# Changing a nanobody against an iron-molybdenum cofactor biosynthesis protein

The target was the dinitrogenase iron-molybdenum cofactor biosynthesis protein from *Desulfonatronovibrio*.

Target sequence: MAPFKNPENIRALVTVHDHNISPRFDHTLEVLIVEKSSDGRIVDRKNLLLSEPSAEEVCNIVQTESVRDVICGGLDEEFYQYLTWKKITVYDNIIGPVDSVLNAWQKNRLKQDKIFR

Starting nanobody, numbered sequentially: QVQLVESGGGSVQAGGSLRLSCAASGNISGIKIMGWFRQAPGKEREGVAALLTNGKTMYYADSVKGRFTVSLDNAKNTVYLQMNSLKPEDTALYYCAAAEGNNTATIFKVELYDYWGQGTQVTVSA

Computed backbone of the complex, before any changes:
């Protein structure tokens, strides 16, 4: 049942609050799924709203959406360990506007613990 | 064996609001996803908003996020699309769709959906 997707494309999950990276992974209600091609061009975006905050549900979405990269704010160790065990690249403790963060991600220049203006 | 009937389309000026309704009937117990698609003349049908019938997650295309809200009234088996801050670019025939599959990675792909409504026209004038 897998969709017709380009296996070279990369999907990221971004935790969002009011156009910024959400401060806490487990308090997130808004998630953005972004897919980029190998040259960094965004080829798909979709916005998810959760009915209630749930780090477990965000982790489930990572699996069901075939996400490779997670971009978020504060993230408890248990979820960091879970995601890394699943071979997900985690950029945690990111602060700043989603658009600025995505620009860095597209250019393969995003690092954890980074503050954007 | 699932029927979907859209209503609520019409004409409105830019900045206005409309609320679309989609009443579902028939053997609906197996439906996992309901969504809204739209098709402007000369364009492919594109996903707009969708939801899981378990009530946990709503999905939005980037072009409508913050302006459109999808919701489900389980008692009436009716999915709604509240469209605010409408733009001329939102002009299209809007379709309700329902899926028995739960593959949310393809939630905005027409191939996921098993049942379709007839469409309701939305026209937004400048």
């Amino acid at each position: 049942m897998a969709p017709f997707k380009n296996p070279e494309n990369i999907r990221a999950l971004v935790t969002v609050h009011d156009h910024n990276i959400s401060p806490r992974f487990d308090h997130t209600l808004e998630v953005l799924i972004v897919e980029k091609s190998s040259d960094g061009r965004i080829v798909d975006r979709k916005n998810l709203l959760l009915s209630e905050p749930s780090a477990e549900e965000v982790c489930n979405i990572v699996q069901t959406e075939s996400v490779r990269d997670v971009i978020c704010g504060g993230l408890d160790e248990e979820f960091y360990q879970y995601l890394t065990w699943k071979k997900i690249t985690v950029y945690d403790n990111i602060i700043g506007p989603v658009d600025s963060v995505l620009n860095a991600w597209q250019k393969n220049r995003l690092k954890q613990d980074k503050i954007f203006r | 064996q699932v029927q979907l009937v859209e209503s609520g389309g019409g004409s409105v000026q830019a900045g206005g609001s409309l609320r679309l309704s989609c009443a579902a009937s028939g053997n609906i117990s197996g439906i996992k996803i309901m969504g809204w698609f739209r098709q402007a003349p000369g364009k492919e049908r594109e996903g707009v908003a969708a939801l899981l019938t378990n009530g946990k997650t709503m999905y939005y295309a980037d072009s409508v996020k913050g302006r459109f809200t999808v919701s489900l009234d389980n008692a009436k088996n009716t999915v709604y699309l509240q469209m605010n801050s409408l733009k001329p670019e939102d002009t299209a025939l809007y379709y309700c769709a329902a899926a028995e599959g739960n593959n949310t990675a393809t939630i905005f792909k027409v191939e996921l959906y098993d049942y379709w409504g007839q469409g309701t026209q939305v026209t937004v004038s400048a």

All structures and binding outcomes were computed predictions, not measurements.

## Trial 1

The binder received serine in place of Thr57, a CDR2 residue resting against target Leu48. The predicted verdict on binding was unfavorable. Serine still met Leu48, but threonine's methyl group probably suited that nonpolar surface better.

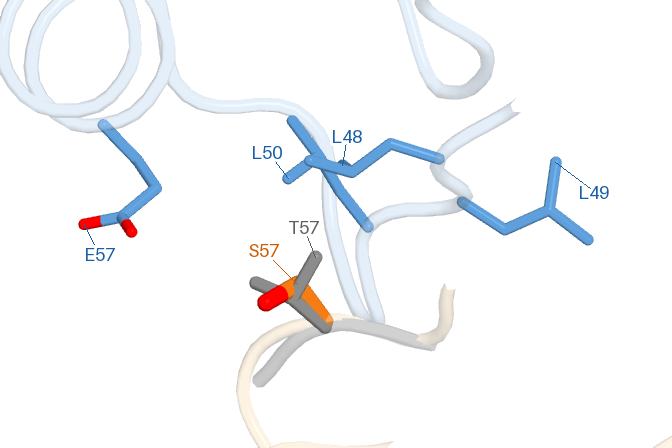
Serine (orange) in place of Thr57 (gray), with target Leu48, Leu49 and Leu50 (blue). Here and below, any dashes link polar atoms that lie close in one sampled model; only those that persist from model to model count as bonds in the text.

## Trial 2

Phenylalanine went in place of the binder's Tyr59, another CDR2 contact with target Leu48. Built into the running best, still the starting design, it was predicted to loosen binding greatly. No reliable pose emerged. Since only the hydroxyl was removed, that group probably mattered, although the Leu48 contact did not explain why.

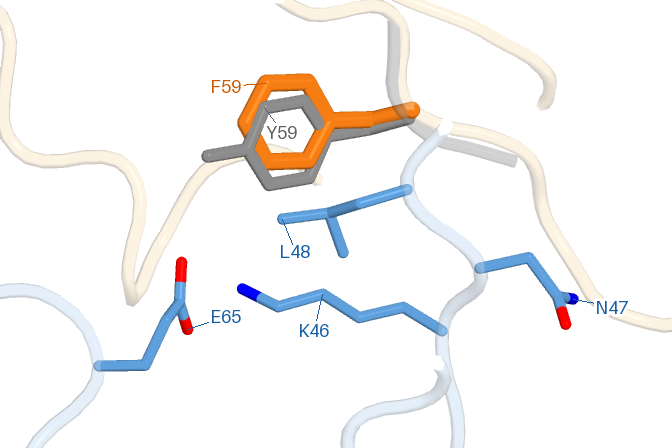
Phenylalanine in place of Tyr59, with target Lys46, Leu48 and Glu65.

## Trial 3

Next came lysine in place of Tyr59, the binder's ring against target Leu48. With lysine present, the binder's hold was expected to loosen sharply. The pose was uncertain; a flexible, charged chain was presumably a poor substitute for a flat ring.

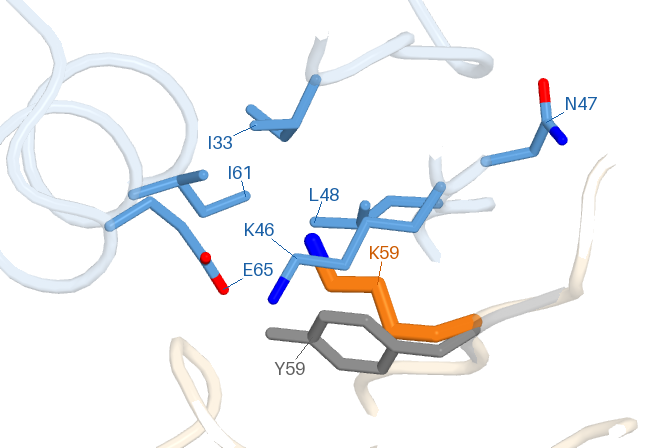
Lysine in place of Tyr59, overlaid on the earlier pose, with target Lys46, Leu48 and Glu65.

## Trial 4

Aspartate in place of the binder's Thr57 altered a side chain touching target Leu48. Predicted affinity sank far below the running best. No dependable pose was found, perhaps because burying a charge beside leucine is costly.

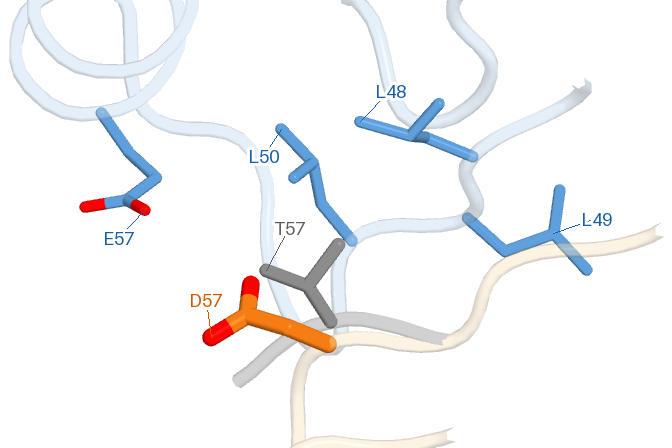
Aspartate in place of Thr57, overlaid on the earlier pose, with target Leu48 and Glu57.

## Trial 5

The binder took serine in place of Gly55, whose CDR2 backbone hydrogen-bonded to target Ser51. Carrying it, the modelled complex appeared much less stable than the running best. Its geometry was unresolved, but the loop may have needed backbone angles that glycine adopts most easily.

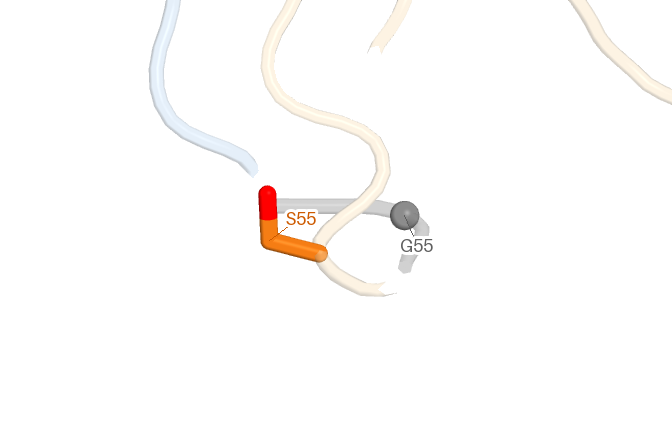
Serine in place of Gly55, overlaid on the earlier pose, with no target residue near enough to draw.

## Trial 6

Leucine was tried in place of the binder's Tyr59, which lay against target Leu48. The computed verdict was strongly unfavorable. The binder could not be placed reliably, suggesting that hydrophobicity alone was insufficient here.

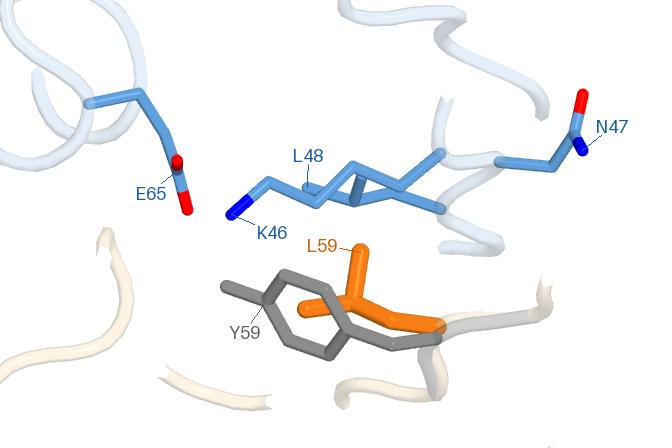
Leucine in place of Tyr59, overlaid on the earlier pose, with target Leu48 and Glu65.

## Trial 7

Glutamine in place of the binder's Tyr59 altered the same contact with target Leu48. Introduced into the running best, it was predicted to weaken binding severely. No convincing pose resulted. Glutamine can hydrogen-bond, but probably could not replace the ring's broad surface.

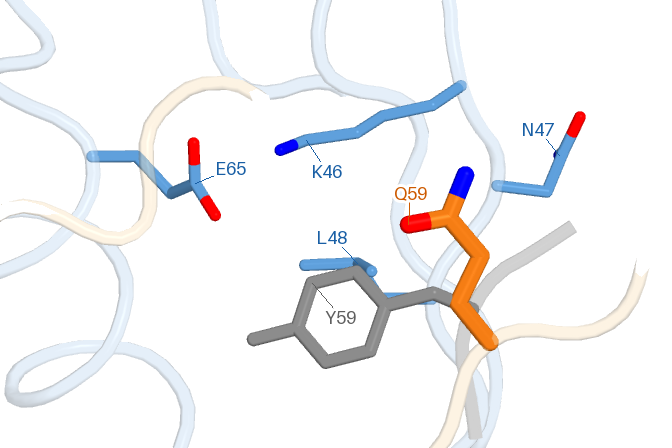
Glutamine in place of Tyr59, with target Lys46, Leu48 and Glu65.

## Trial 8

In the binder's CDR3, glycine went in place of Thr106, which only grazed target Pro3. With glycine present, the hold was predicted to tighten greatly, and this became the running best.

Gly106 merely brushed target Phe4, but the binder's Glu111 and Leu112 now settled against that ring, while its Ala105 lost a backbone hydrogen bond to target Lys46. Removing the side chain probably let the loop fit around Phe4, so the benefit came through other residues.

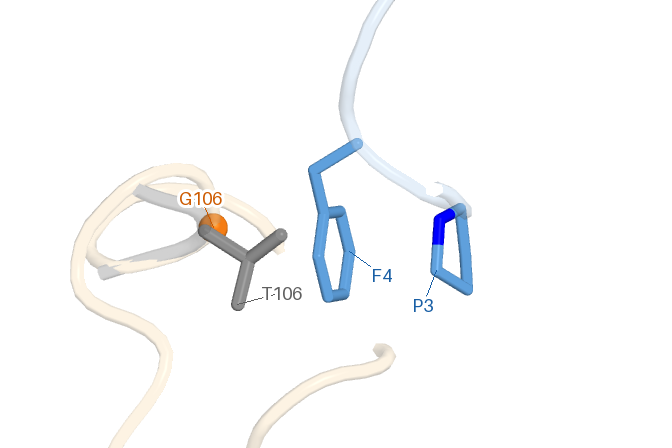
Glycine in place of Thr106, with target Pro3 and Phe4.

## Trial 9

Tyrosine then went in place of the binder's new Gly106, which lightly touched target Phe4. Computed affinity fell far below the running best.

Tyrosine contacted target Ala2, Pro3 and Lys5, and the binder gained backbone hydrogen bonds to target Ser51 and Lys46. However, its Lys109 and Leu112 left Phe4. The fit around that ring apparently mattered more than the added contacts.

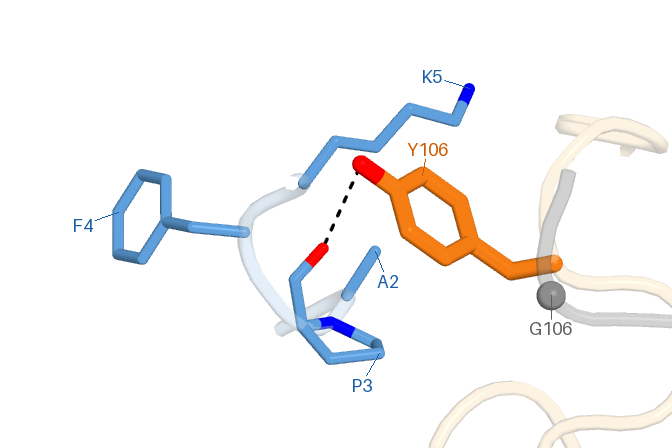
Tyrosine in place of Gly106, with target Ala2, Pro3, Phe4 and Lys5.

## Trial 10

The binder received leucine in place of Asn103, a CDR3 residue leaning on target Phe4. With this change, the modelled complex looked far less stable than the running best. No trustworthy pose was available to explain this; asparagine's polar amide may have helped shape the loop.

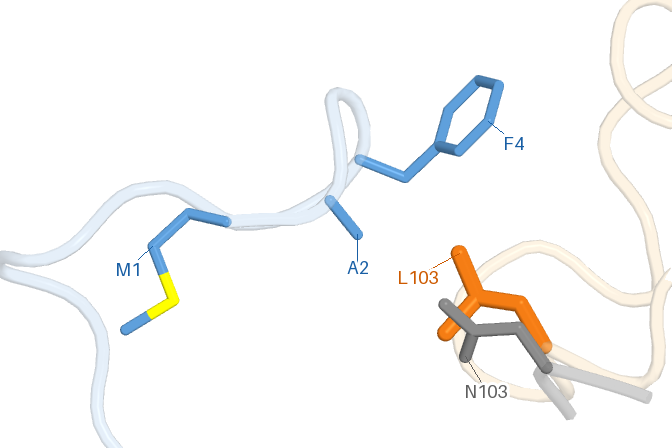
Leucine in place of Asn103, with target Met1, Ala2 and Phe4.

## Trial 11

Isoleucine went in place of the binder's Thr104, which hydrogen-bonded from CDR3 to target Glu65 and, through its backbone, to target Lys46. The predicted verdict was heavily unfavorable. The pose was uncertain. Isoleucine kept threonine's branching but lacked its hydroxyl, the likely partner for Glu65.

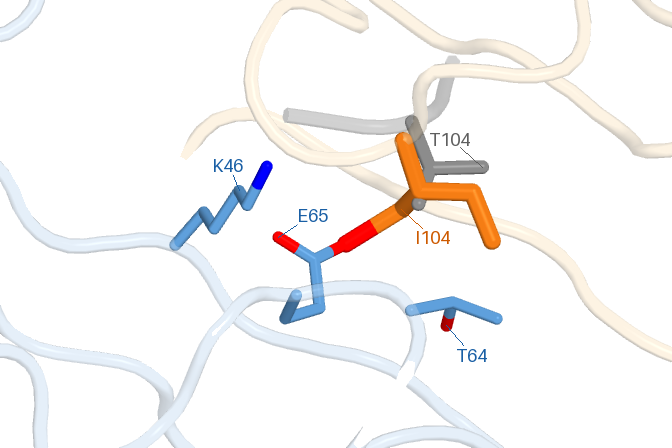
Isoleucine in place of Thr104, with target Lys46, Thr64 and Glu65.

## Trial 12

Arginine was tried in place of the binder's Tyr59, which by now touched target Lys46, Leu48 and Glu65 and hydrogen-bonded to the last. Added to the running best, it was predicted to loosen binding drastically. No credible pose emerged. Any attraction to Glu65 apparently could not make up for the ring, and nearby Lys46 may have repelled the charge.

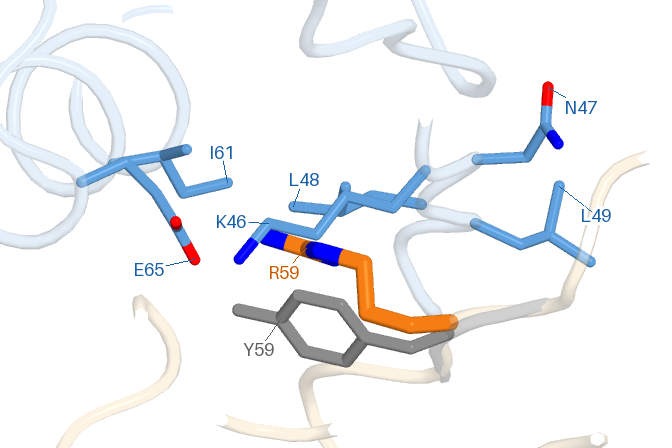
Arginine in place of Tyr59, overlaid on the earlier pose, with target Lys46, Leu48 and Glu65.

## Trial 13

The binder took tryptophan in place of Thr57, which still rested on target Leu48. With tryptophan present, the hold was expected to tighten, and the change joined Gly106 in the running best.

The indole spread across target Val31, Leu48, Leu49, Leu50, Glu57, Val58 and Ile61, while binder Lys56 gained packing and a salt bridge with Glu57. Tryptophan probably filled a largely nonpolar groove between strands and helix, consistent with the poorer results for serine and aspartate.

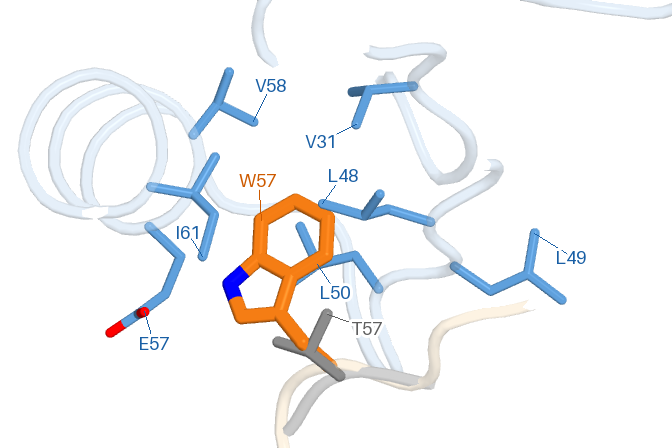
Tryptophan in place of Thr57, with target Val31, Leu48, Leu50, Val58 and Ile61.

## Trial 14

Leucine went in place of the binder's Phe108, a CDR3 ring lying against target Lys46. Predicted affinity dropped below the running best.

Leucine scarcely reached Lys46, suggesting that the ring covered lysine's hydrocarbon stem better. Binder Trp57 also traded target Val31 and Leu49 for Asn60, Thr64 and a hydrogen bond to Glu57, and binder Gly55 lost its bond to target Ser51.

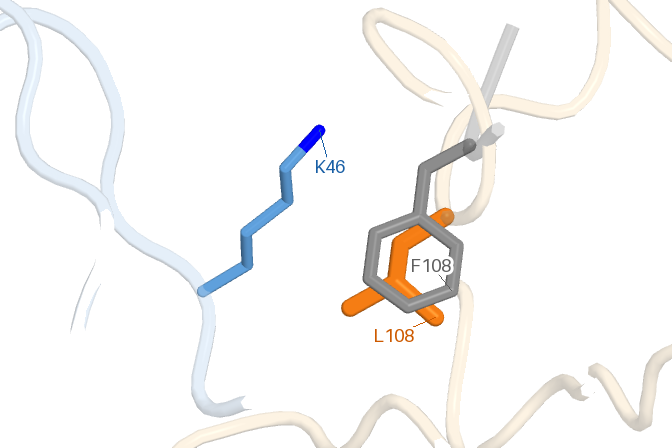
Leucine in place of Phe108, with target Lys46.

## Trial 15

Proline was put in place of the binder's Lys56, which shared a backbone hydrogen bond with target Ser51 and a salt bridge with target Glu57. Carrying proline, the computed complex appeared far less stable than the running best. No reliable pose was found. Proline removes both the charge and the backbone NH and restricts the loop, any of which could have been responsible.

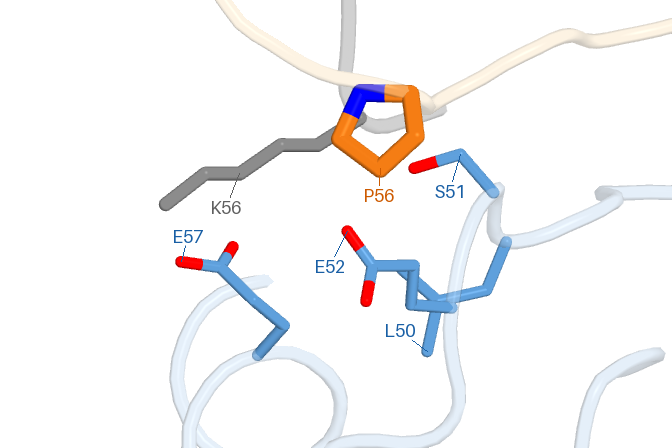
Proline in place of Lys56, overlaid on the earlier pose, with target Ser51 and Glu57.

## Trial 16

The binder received leucine in place of Ala105, a CDR3 residue skimming target Phe4, Arg11, Lys46, Thr64 and Glu65. The predicted verdict was favorable, and the change was kept. Leucine pressed against Glu65, and binder Thr104 gained contact with Thr64. The longer side chain probably filled space that alanine had left open.

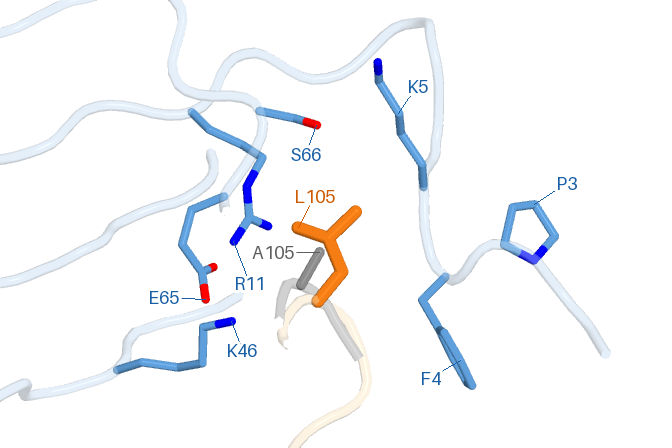
Leucine in place of Ala105, with target Phe4, Arg11, Lys46 and Glu65.

## Trial 17

Tryptophan went in place of the binder's Tyr59, which touched target Lys46, Leu48 and its hydrogen-bond partner Glu65. Engineered into the running best, it was predicted to loosen binding.

Tryptophan kept Lys46, Leu48 and the hydrogen bond, but lay against target Ile61 instead of Glu65, and binder Thr104 lost target Thr64. An aromatic hydrogen-bond donor seemed to preserve the pose, though the larger ring probably fitted less well.

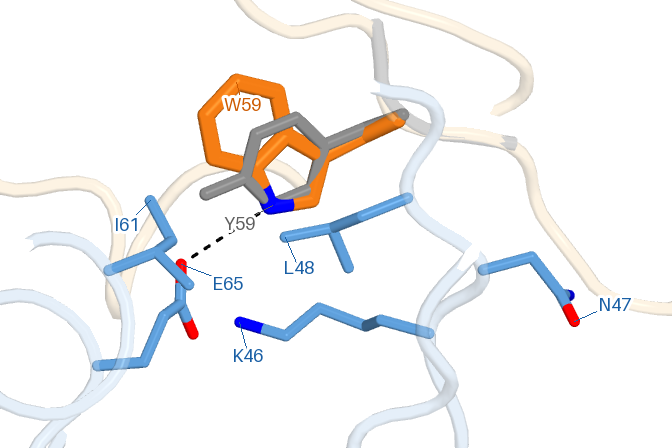
Tryptophan in place of Tyr59, with target Lys46, Leu48, Ile61 and Glu65.

## What the target wanted

The best design carried Trp57, Leu105 and Gly106, and was predicted to bind far better than the start.

Final sequence: QVQLVESGGGSVQAGGSLRLSCAASGNISGIKIMGWFRQAPGKEREGVAALLTNGKWMYYADSVKGRFTVSLDNAKNTVYLQMNSLKPEDTALYYCAAAEGNNTLGIFKVELYDYWGQGTQVTVSA

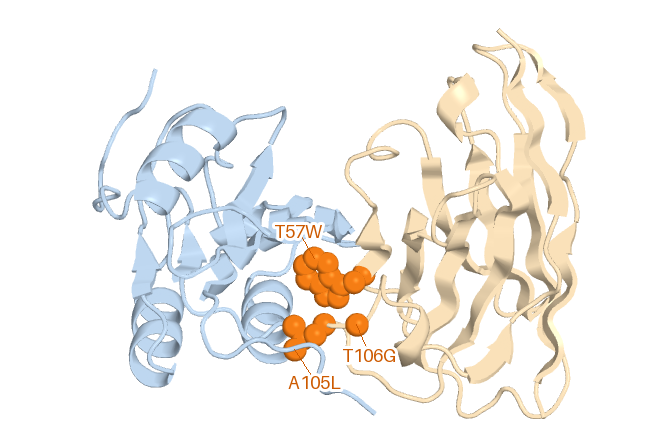
The final complex, with the target pale blue, the binder pale orange and the changed side chains as orange spheres.

The predictions favored a binder whose backbone at Lys56, Met58 and Tyr60 paired with target Ser51, Leu49 and Asn47. Salt bridges flanked this pairing, from binder Lys56, Asp62 and Lys65 to target Glu57, Arg45 and Glu30, respectively. Binder position 57 did best with a large hydrophobic ring, and position 59 with tyrosine's combination of ring and hydroxyl.

In CDR3, they favored a hydroxyl at 104 and leucine at 105 for target Glu65, and phenylalanine at 108 for target Lys46. Glycine at 106 apparently let binder Lys109, Glu111 and Leu112 gather on target Phe4.

The predictions argued against replacing the binder's Gly55 or Tyr59, and against proline at 56, small polar or acidic residues at 57, aliphatic replacements at 103, 104 or 108, and bulk at 106.